A methionine on a beta strand sits at the heart of this site on a universal stress protein from Myxococcales, with a largely nonpolar helix face nearby. The designs were minibinders of 67 residues.

Target sequence: MSDAAHPEIFQRILVPVDFVDAGDDELEPGAQAVVVNDHRIVFTGPTLRAITMATALGRVTGATVRLVHSTPPLQTSTVYSGPVSLPSALIQEIHDRAKATSTEALQKIGPEFAEGVTLEFAVRPGQPLAVVLEEAERFRPDLIVMAASGRSRVARFFVGSTADRVIRQASCPVMVVPADGR

Starting binder: MSKEIEEEVEKIFKEEGIKFWILPGKGDNKEEAIKLLEEFIKAYKKMTKEERELFKKSDLNPPKKEE

Predicted structure:
């Protein structure tokens, strides 16, 4: 296949996505919520902005845009303070449920952004930085789009130094979108 | 390397007021950074007016929803 008329970049865009189970809390400006199995899942403003900018770019380039979300890691360390570890079957059930809930949340928010782009979802257990870098190895993006850390008190990908660490370690370009004006 | 391309990219960014960063990957040089910006400019020119505004705002707080 000849692709000499196609851009060599902005064809595979990876977007780290944060969302949280917010219960009955009021939404902050710019946030959106979906309901999954009695959980109210909130996509923060910075997350939605990153998705919007990535899909705007991908719409004109013909990109595949992959959203990646990190769920809490499956640890052998117990949620108990005592000497008893959780059975592996229970640990797996907790993981499966978190993955299913997160995947459904992405599927509910995704159609709003899917016009004109190929939109994909990845939900992986692990620490945010590791999840992003490992998914980059799988997907081989030519661009990562993420908002700079700003006012979000609950963002896992955009908290403190996470964006700086992605920038420093990523093998592909990173578009850093200011989460606030200054 | 084309100095002409570098100058054209800088001119367009100034004229459009583009207010974000695209940071090249680990170890990239100046030529790779300019090529990245050139490809962004090509895509940007194909965007709608509303889409282009996403990349130009100096105040990047989310807009408040009207009631």
């Amino acid at each position: 296949m000849s692709d000499a008329a196609h851009p060599e970049i902005f064809q595979r865009i990876l977007v780290p996505v944060d969302f949280v189970d917010a219960g009955d809390d009021e939404l902050e400006p710019g946030a959106q919520a979906v309901v999954v199995n009695d959980h109210r899942i909130v996509f923060t403003g910075p997350t939605l902005r990153a998705i919007t900018m990535a899909t705007a770019l991908g719409r004109v380039t013909g990109a595949t845009v992959r959203l990646v979300h990190s769920t809490p890691p499956l640890q052998t360390s117990t949620v108990y303070s005592g000497p008893v570890s959780l059975p592996s079957a229970l640990i797996q059930e907790i993981h499966d449920r978190a993955k299913a809930t997160s995947t459904e949340a992405l599927q509910k928010i995704g159609p709003e952004f899917a016009e004109g782009v190929t939109l994909e979802f990845a939900v992986r257990p692990g620490q945010p930085l590791a999840v992003v870098l490992e998914e980059a190895e799988r997907f081989r993006p030519d661009l990562i789009v993420m908002a700079a850390s700003g006012r979000s008190r609950v963002a896992r990908f955009f908290v403190g130094s996470t964006a700086d660490r992605v920038i420093r370690q990523a093998s592909c370009p990173v578009m850093v979108v200011p989460a606030d004006g200054r | 390397m084309s100095k002409e391309i570098e100058e054209e990219v800088e001119k367009i960014f100034k004229e459009e007021g583009i207010k974000f960063w695209i940071l090249p990957g680990k170890g990239d040089n100046k030529e790779e950074a300019i090529k990245l910006l050139e490809e962004f400019i090509k895509a940007y020119k194909k965007m709608t007016k509303e889409e282009r505004e996403l990349f130009k705002k100096s105040d990047l707080n989310p807009p408040k929803k009207e009631e």

All structures and binding effects described here were computed, and none was measured.

That methionine is the target's Met175, and the starting binder covered it with Phe20, Ile22, Phe40 and Phe55. A binder loop ran alongside, making backbone hydrogen bonds to the target's Ala170, Val174 and Val176. Each variant was built on and compared with the best design so far, called the reference.

## Trp21 and Leu60

With W21P/L60E adopted, the binder was predicted to bind more tightly, and this became the reference. Trp21 had made a backbone hydrogen bond to the target's Val176, whereas Pro21 only grazed Met175. Leu60 had brushed the target's Arg49, Asp180 and Gly181, while Glu60 found no lasting partner. The contacts don't explain the gain, though proline may have stiffened the loop.

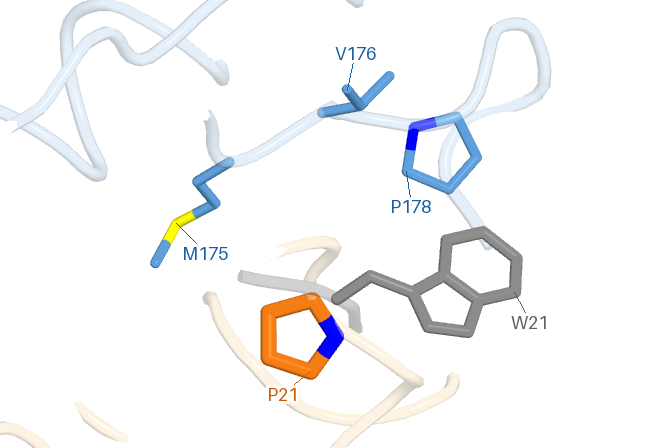
W21P near the target's Met175, Val176 and Pro178, with the old side chain gray, the new one orange and target residues blue. Only one of the repeated predictions is pictured each time, with dashes for its possible hydrogen bonds; the text follows the consensus of the predictions, so the two can differ.

## Phe55 and Lys57

F55V/K57M made predicted binding far worse, leaving no reliable model of the complex. Phe55 had rested on the target's Met53 and Met175, while Lys57 had no stable contact. Valine probably could not reach both methionines, although the two replacements were not separated.

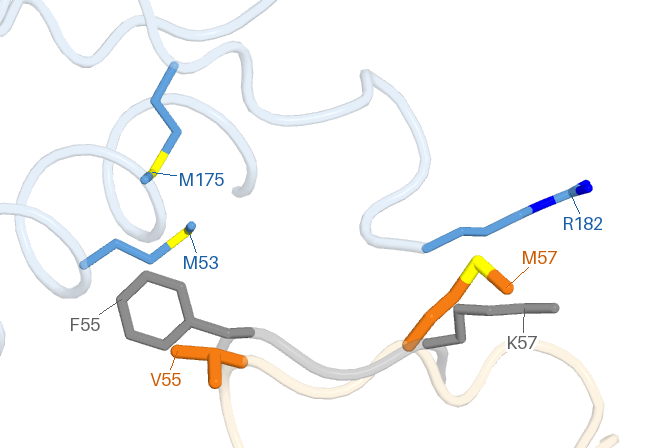
F55V/K57M laid onto the reference pose, near the target's Met53, Met175 and Arg182.

## Leu23 and Gly25

Judged against the reference, L23Y/G25K had a firmer modelled hold and was carried forward. Tyr23 kept the backbone bond to the target's Val174 and added packing against Ile167 and Val176, nonpolar partners that suit a broad ring. Gly25 had hardly reached the target, but Lys25 lay against its Ser171 and Cys172. Either or both could have helped.

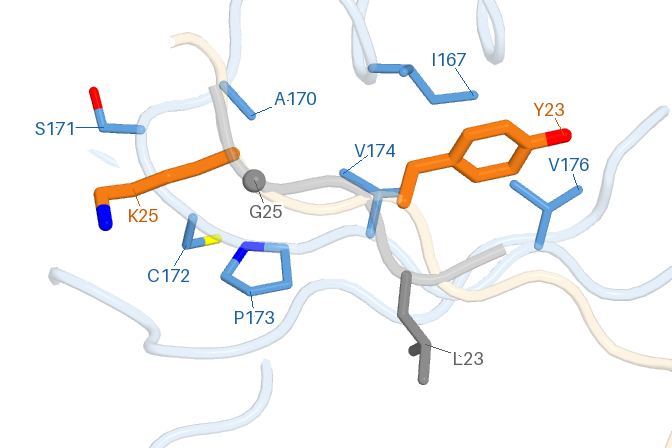
L23Y/G25K beside the target's Ile167 and the stretch from Ala170 to Val176.

## Phe20 and Lys57

F20A/K57N favored binding in the prediction and became the reference. Phe20 had by then been lying against the target's Arg49, Met53, Val177 and Pro178. With Ala20 the binder shifted, and the small methyl group met Met175. Position 57 had no persistent contact before or after. Removing the ring may have let the binder settle more comfortably.

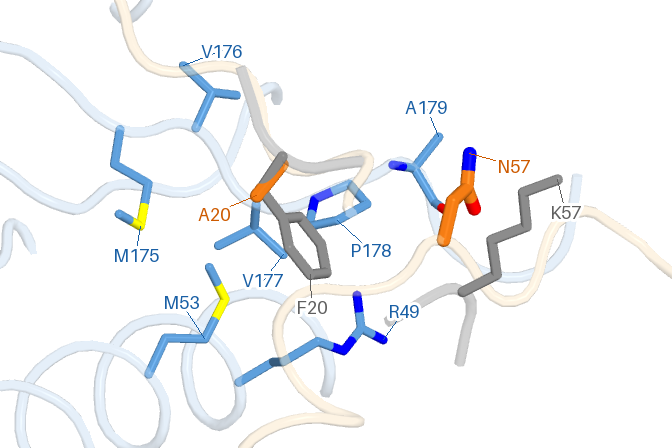
F20A/K57N with the target's Arg49, Met53 and Met175 through Ala179.

## Phe40 and Lys46

On taking F40L/K46H, the binder was expected to engage the target less well. Leu40 retained the phenylalanine's partners, the target's Phe10 and Met175, and His46 added Ala4 and His6 to the existing Val60 contact. The pose moved, creating further contacts elsewhere. These did not compensate, perhaps because leucine filled the space less fully.

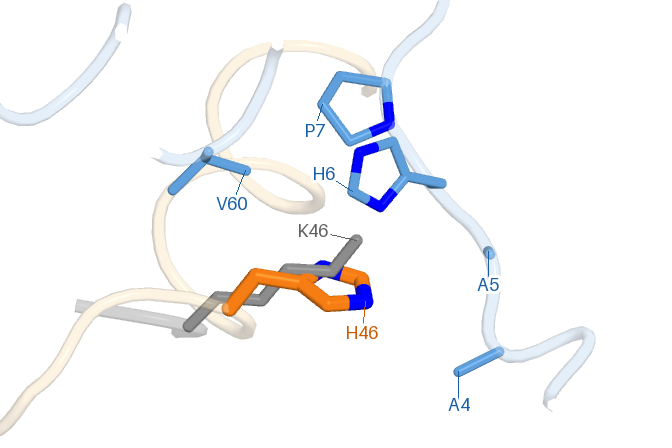
K46H beside the target's Ala4, His6 and Val60.

## Pro21 and Met47

When P21Y/M47F was introduced, computed binding weakened. Tyr21 kept the backbone bond that Pro21 was by then making to the target's Val176, and also reached Pro178. Phe47 added the target's Met53 and Ala56 to the methionine's partners, Leu57 and Val60. The binder shifted, so the larger rings may have gained contact at the expense of overall fit.

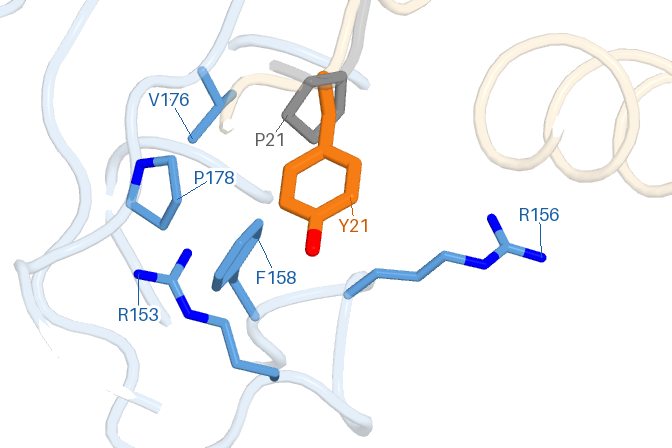
P21Y near the target's Phe158, Val176 and Pro178.

## Lys26 and Asn57

With K26D/N57Y in place, the binder was predicted to bind more loosely. Tyr57 packed against and hydrogen-bonded to the target's Arg49, which Asn57 had not done. Asp26, however, lost the lysine's faint contact with the target's Arg168, Gln169 and Ala170. So small a loss does not clearly account for the result.

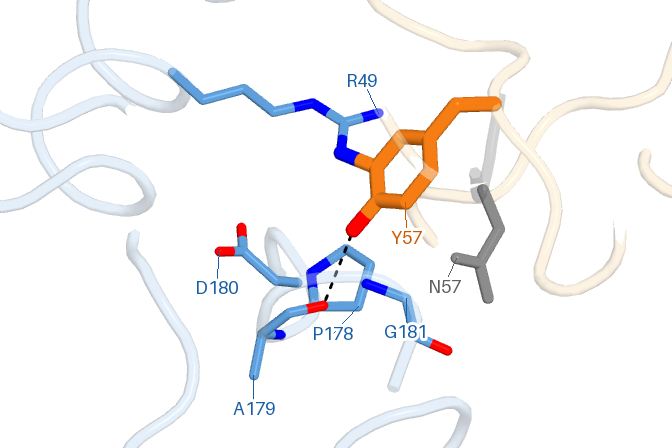
N57Y with the target's Arg49 and Pro178 through Gly181.

## Tyr23 and Lys25

Y23E/K25T made the binder far worse in the calculation, and no dependable pose emerged. It removed both the ring on the target's Ile167 and Val176 and the long side chain on Ser171 and Cys172. A charged glutamate against that nonpolar patch was a plausible cause, though threonine may have contributed.

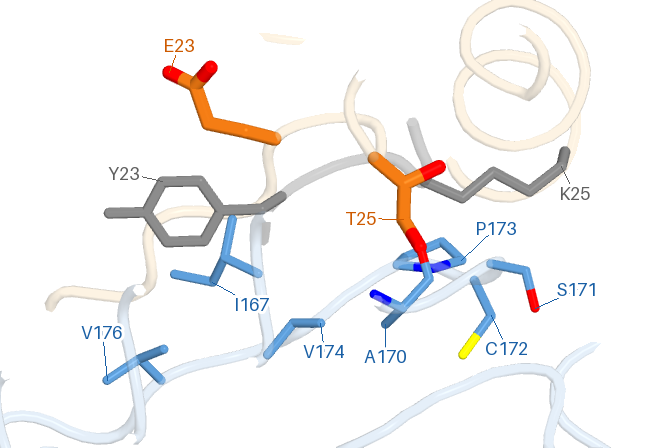
Y23E/K25T near the target's Ile167, Ser171, Cys172 and Val176.

## Lys25 and Lys26

The modelled grip of K25Y/K26L was far looser than that of the reference. Tyr25 left the lysine's place on the target's Ser171 and Cys172 and took over the Ile167 packing and Val174 backbone bond from Tyr23. The binder's Pro21 lost its bond to Val176, and Leu26 merely skimmed the target's Pro173. The loop appeared to have slipped out of register, perhaps because two tyrosines competed for one spot.

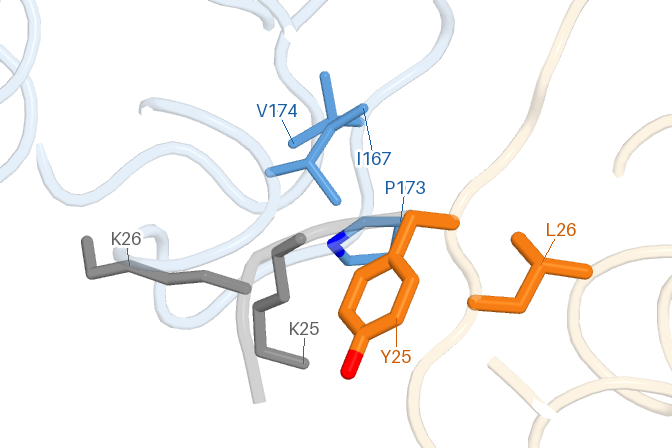
K25Y/K26L with the old binder laid onto the new pose, beside the target's Ile167, Pro173 and Val174.

## Leu54 and Ser58

L54F/S58T had a roughly neutral influence on predicted binding and was not kept. Leu54 had covered the target's Thr52 and Met53. In a shifted pose, Phe54 kept Thr52 and made a backbone hydrogen bond to Arg49, which Thr58 also touched, unlike the serine before it. Gains and losses may have cancelled.

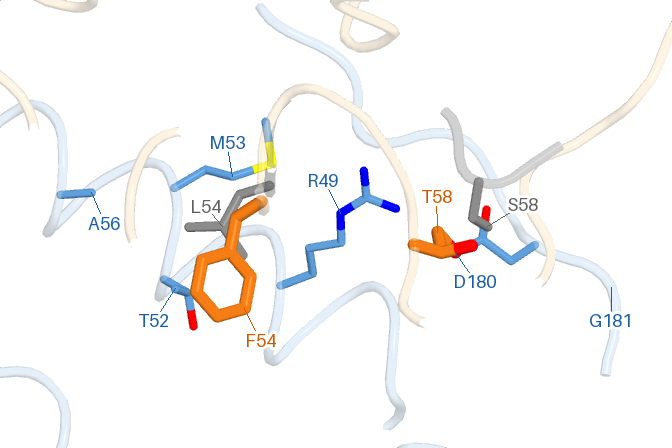
L54F/S58T near the target's Arg49, Thr52 and Met53.

## Pro24 and Lys25

With P24F/K25Q, the expected engagement was impaired. Phe24 leaned on the target's Pro173, which Pro24 had only brushed. Gln25 traded Ser171 and Cys172 for Ala170 and a hydrogen bond to the backbone of Ile167, and the binder moved. Losing the proline's rigidity or the lysine's placement could have outweighed the new contacts.

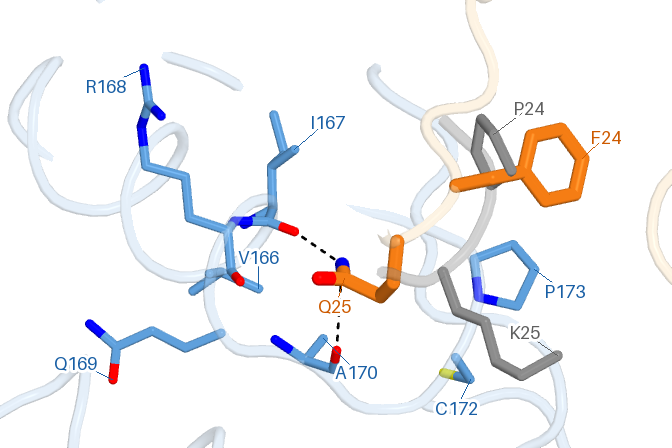
P24F/K25Q beside the target's Ile167, Ala170, Cys172 and Pro173.

## Lys45, Met47, Ser58 and Glu67

Introducing K45F/M47L/S58P/E67Q improved predicted binding, and the variant became the reference. Leu47 sat on the target's Ala56 and Val60, where methionine had touched Leu57 and Val60, and the binder's Phe40 and Phe55 now reached Leu57. Pro58 gained packing on the target's Pro178, Ala179 and Asp180, and the binder's Glu53 made a backbone hydrogen bond to Arg49. Positions 45 and 67 still had no steady partners. Snugger packing around 47 and 58 is a reasonable reading, but no replacement was isolated.

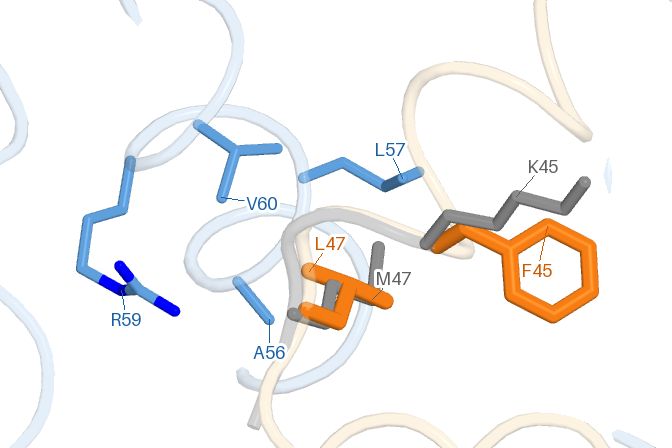
K45F/M47L near the target's Ala56, Leu57, Arg59 and Val60.

## Lys26 and Glu51

Once it carried K26G/E51R, the binder was predicted to bind far more loosely, with no convincing pose. Glu51 had rested on the target's Ala56 and formed a salt bridge with Arg59, so arginine would set like charges together. Glycine, replacing a lysine that made only light contact, may also have loosened the loop.

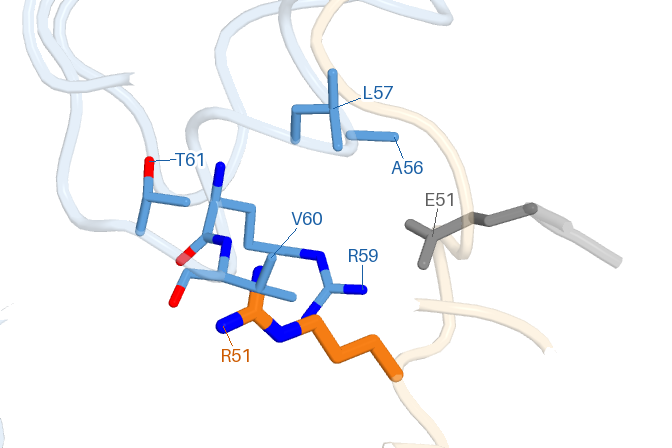
E51R laid onto the reference pose, near the target's Ala56, Arg59 and Val60.

## Leu47 and Asn57

L47Q/N57T made computed binding far worse, and the complex could not be placed with confidence. Leu47 had covered the target's Ala56 and Val60, which offer a polar amide little to bond with. That seems the likelier cause, since Asn57 had only grazed the target's Arg49.

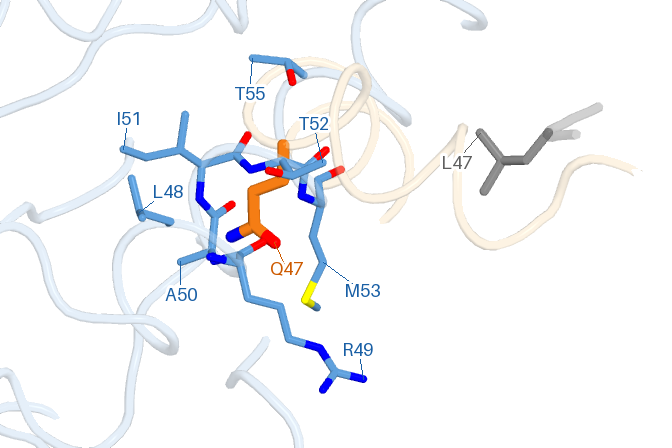
L47Q laid onto the reference pose, with the target's Leu48 through Met53 and Thr55.

## Pro24 and Pro62

Compared with the reference, P24V/P62K had a far looser predicted hold. Val24 pressed more closely on the target's Pro173, position 62 still had no regular contact, and the binder's Lys25 lost the target's Cys172. These modest changes hardly explain the drop, though removing two prolines may have made the loops floppier.

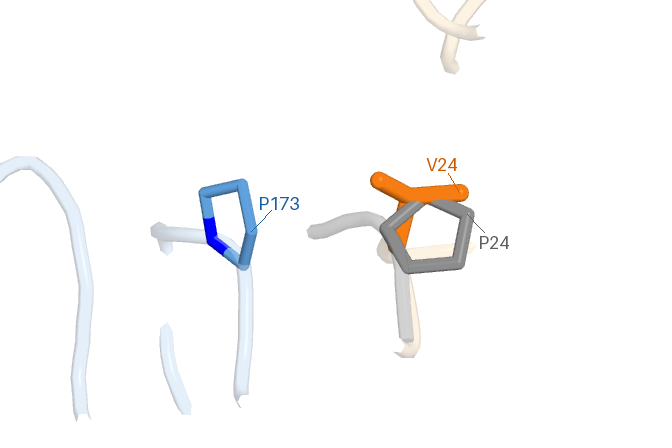
P24V against the target's Pro173.

## Tyr23, Phe40, Glu51 and Glu60

Y23G/F40W/E51I/E60Q strongly disfavored binding in the prediction, leaving no trustworthy pose. Glycine removed the ring on the target's Ile167 and Val176, and isoleucine could not pair with Arg59. Tryptophan may have crowded the space that Phe40 filled among the target's Phe10, Leu57 and Met175. Glu60 had no stable contact to lose. The blame cannot be divided.

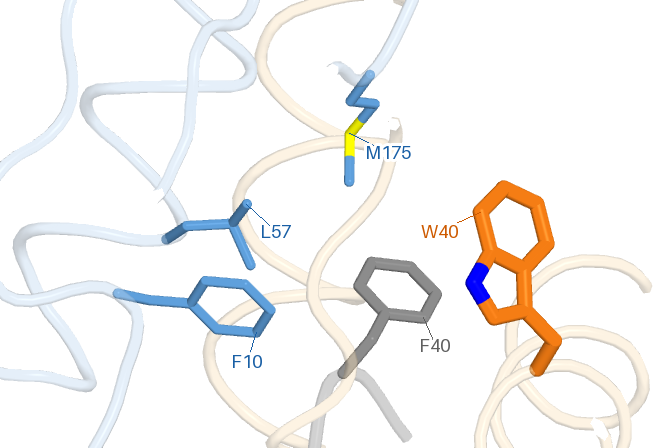
F40W laid onto the reference pose, among the target's Phe10, Leu57 and Met175.

## Ala20 and Pro21

With A20G/P21D, the binder's engagement was expected to suffer. Gly20 scarcely touched the target's Pro178, where alanine had packed. Asp21 kept the backbone bond to Val176 but lost proline's packing there, and the binder's Pro58 let go of the target's Ala179 and Asp180. A more flexible loop with less nonpolar surface would fit this result.

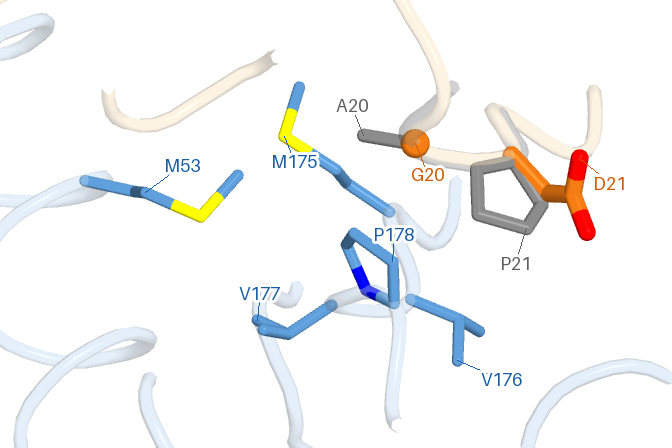
A20G/P21D beside the target's Met53 and Met175 through Pro178.

## What this target wants

The best design was the K45F/M47L/S58P/E67Q variant, which also carried W21P/L60E, L23Y/G25K and F20A/K57N. It was predicted to bind far better than the start, with a confidently modelled interface.

Final binder: MSKEIEEEVEKIFKEEGIKAPIYPKKGDNKEEAIKLLEEFIKAYFKLTKEERELFKNPDENPPKKEQ

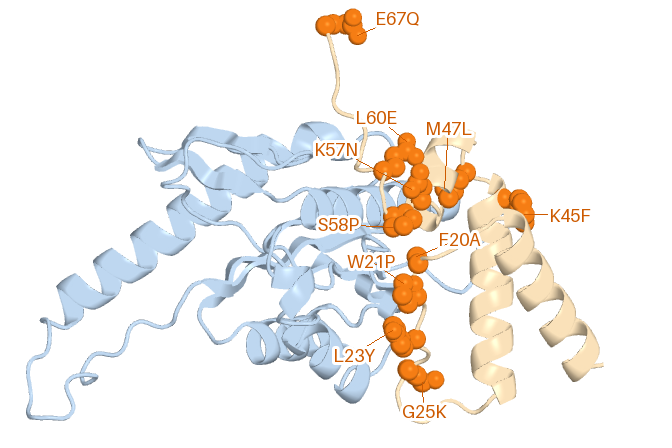
The final complex, with the target pale blue, the binder pale orange and side chains that differ from the start as orange spheres.

Because replacements always came in groups, preferences at single positions are inferences. The predictions favor a nonpolar cover for the target's Met175 and its neighbors Phe10, Met53 and Leu57, supplied by the binder's Ile22, Phe40 and Phe55. They also favor a loop held in register by backbone bonds from binder positions 21 and 23 to the target's Val176 and Val174. That loop did best with a small alanine at 20, prolines at 21 and 24, tyrosine at 23 over the target's Ile167 and Val176, and lysine at 25 along Ser171 and Cys172.

On the target's helix, the predictions favor leucine at binder position 47 against Ala56 and Val60, and an acid at 51 facing Arg59. Proline at binder position 58 suited the target's Pro178 to Asp180 stretch.

They argue against polar side chains at 23 or 47, losing the negative charge at 51, resizing the rings at 40 or 55, and placing a second tyrosine at 25. Extra contacts alone were a poor guide, since several variants that gained them while shifting the pose were predicted to bind less well.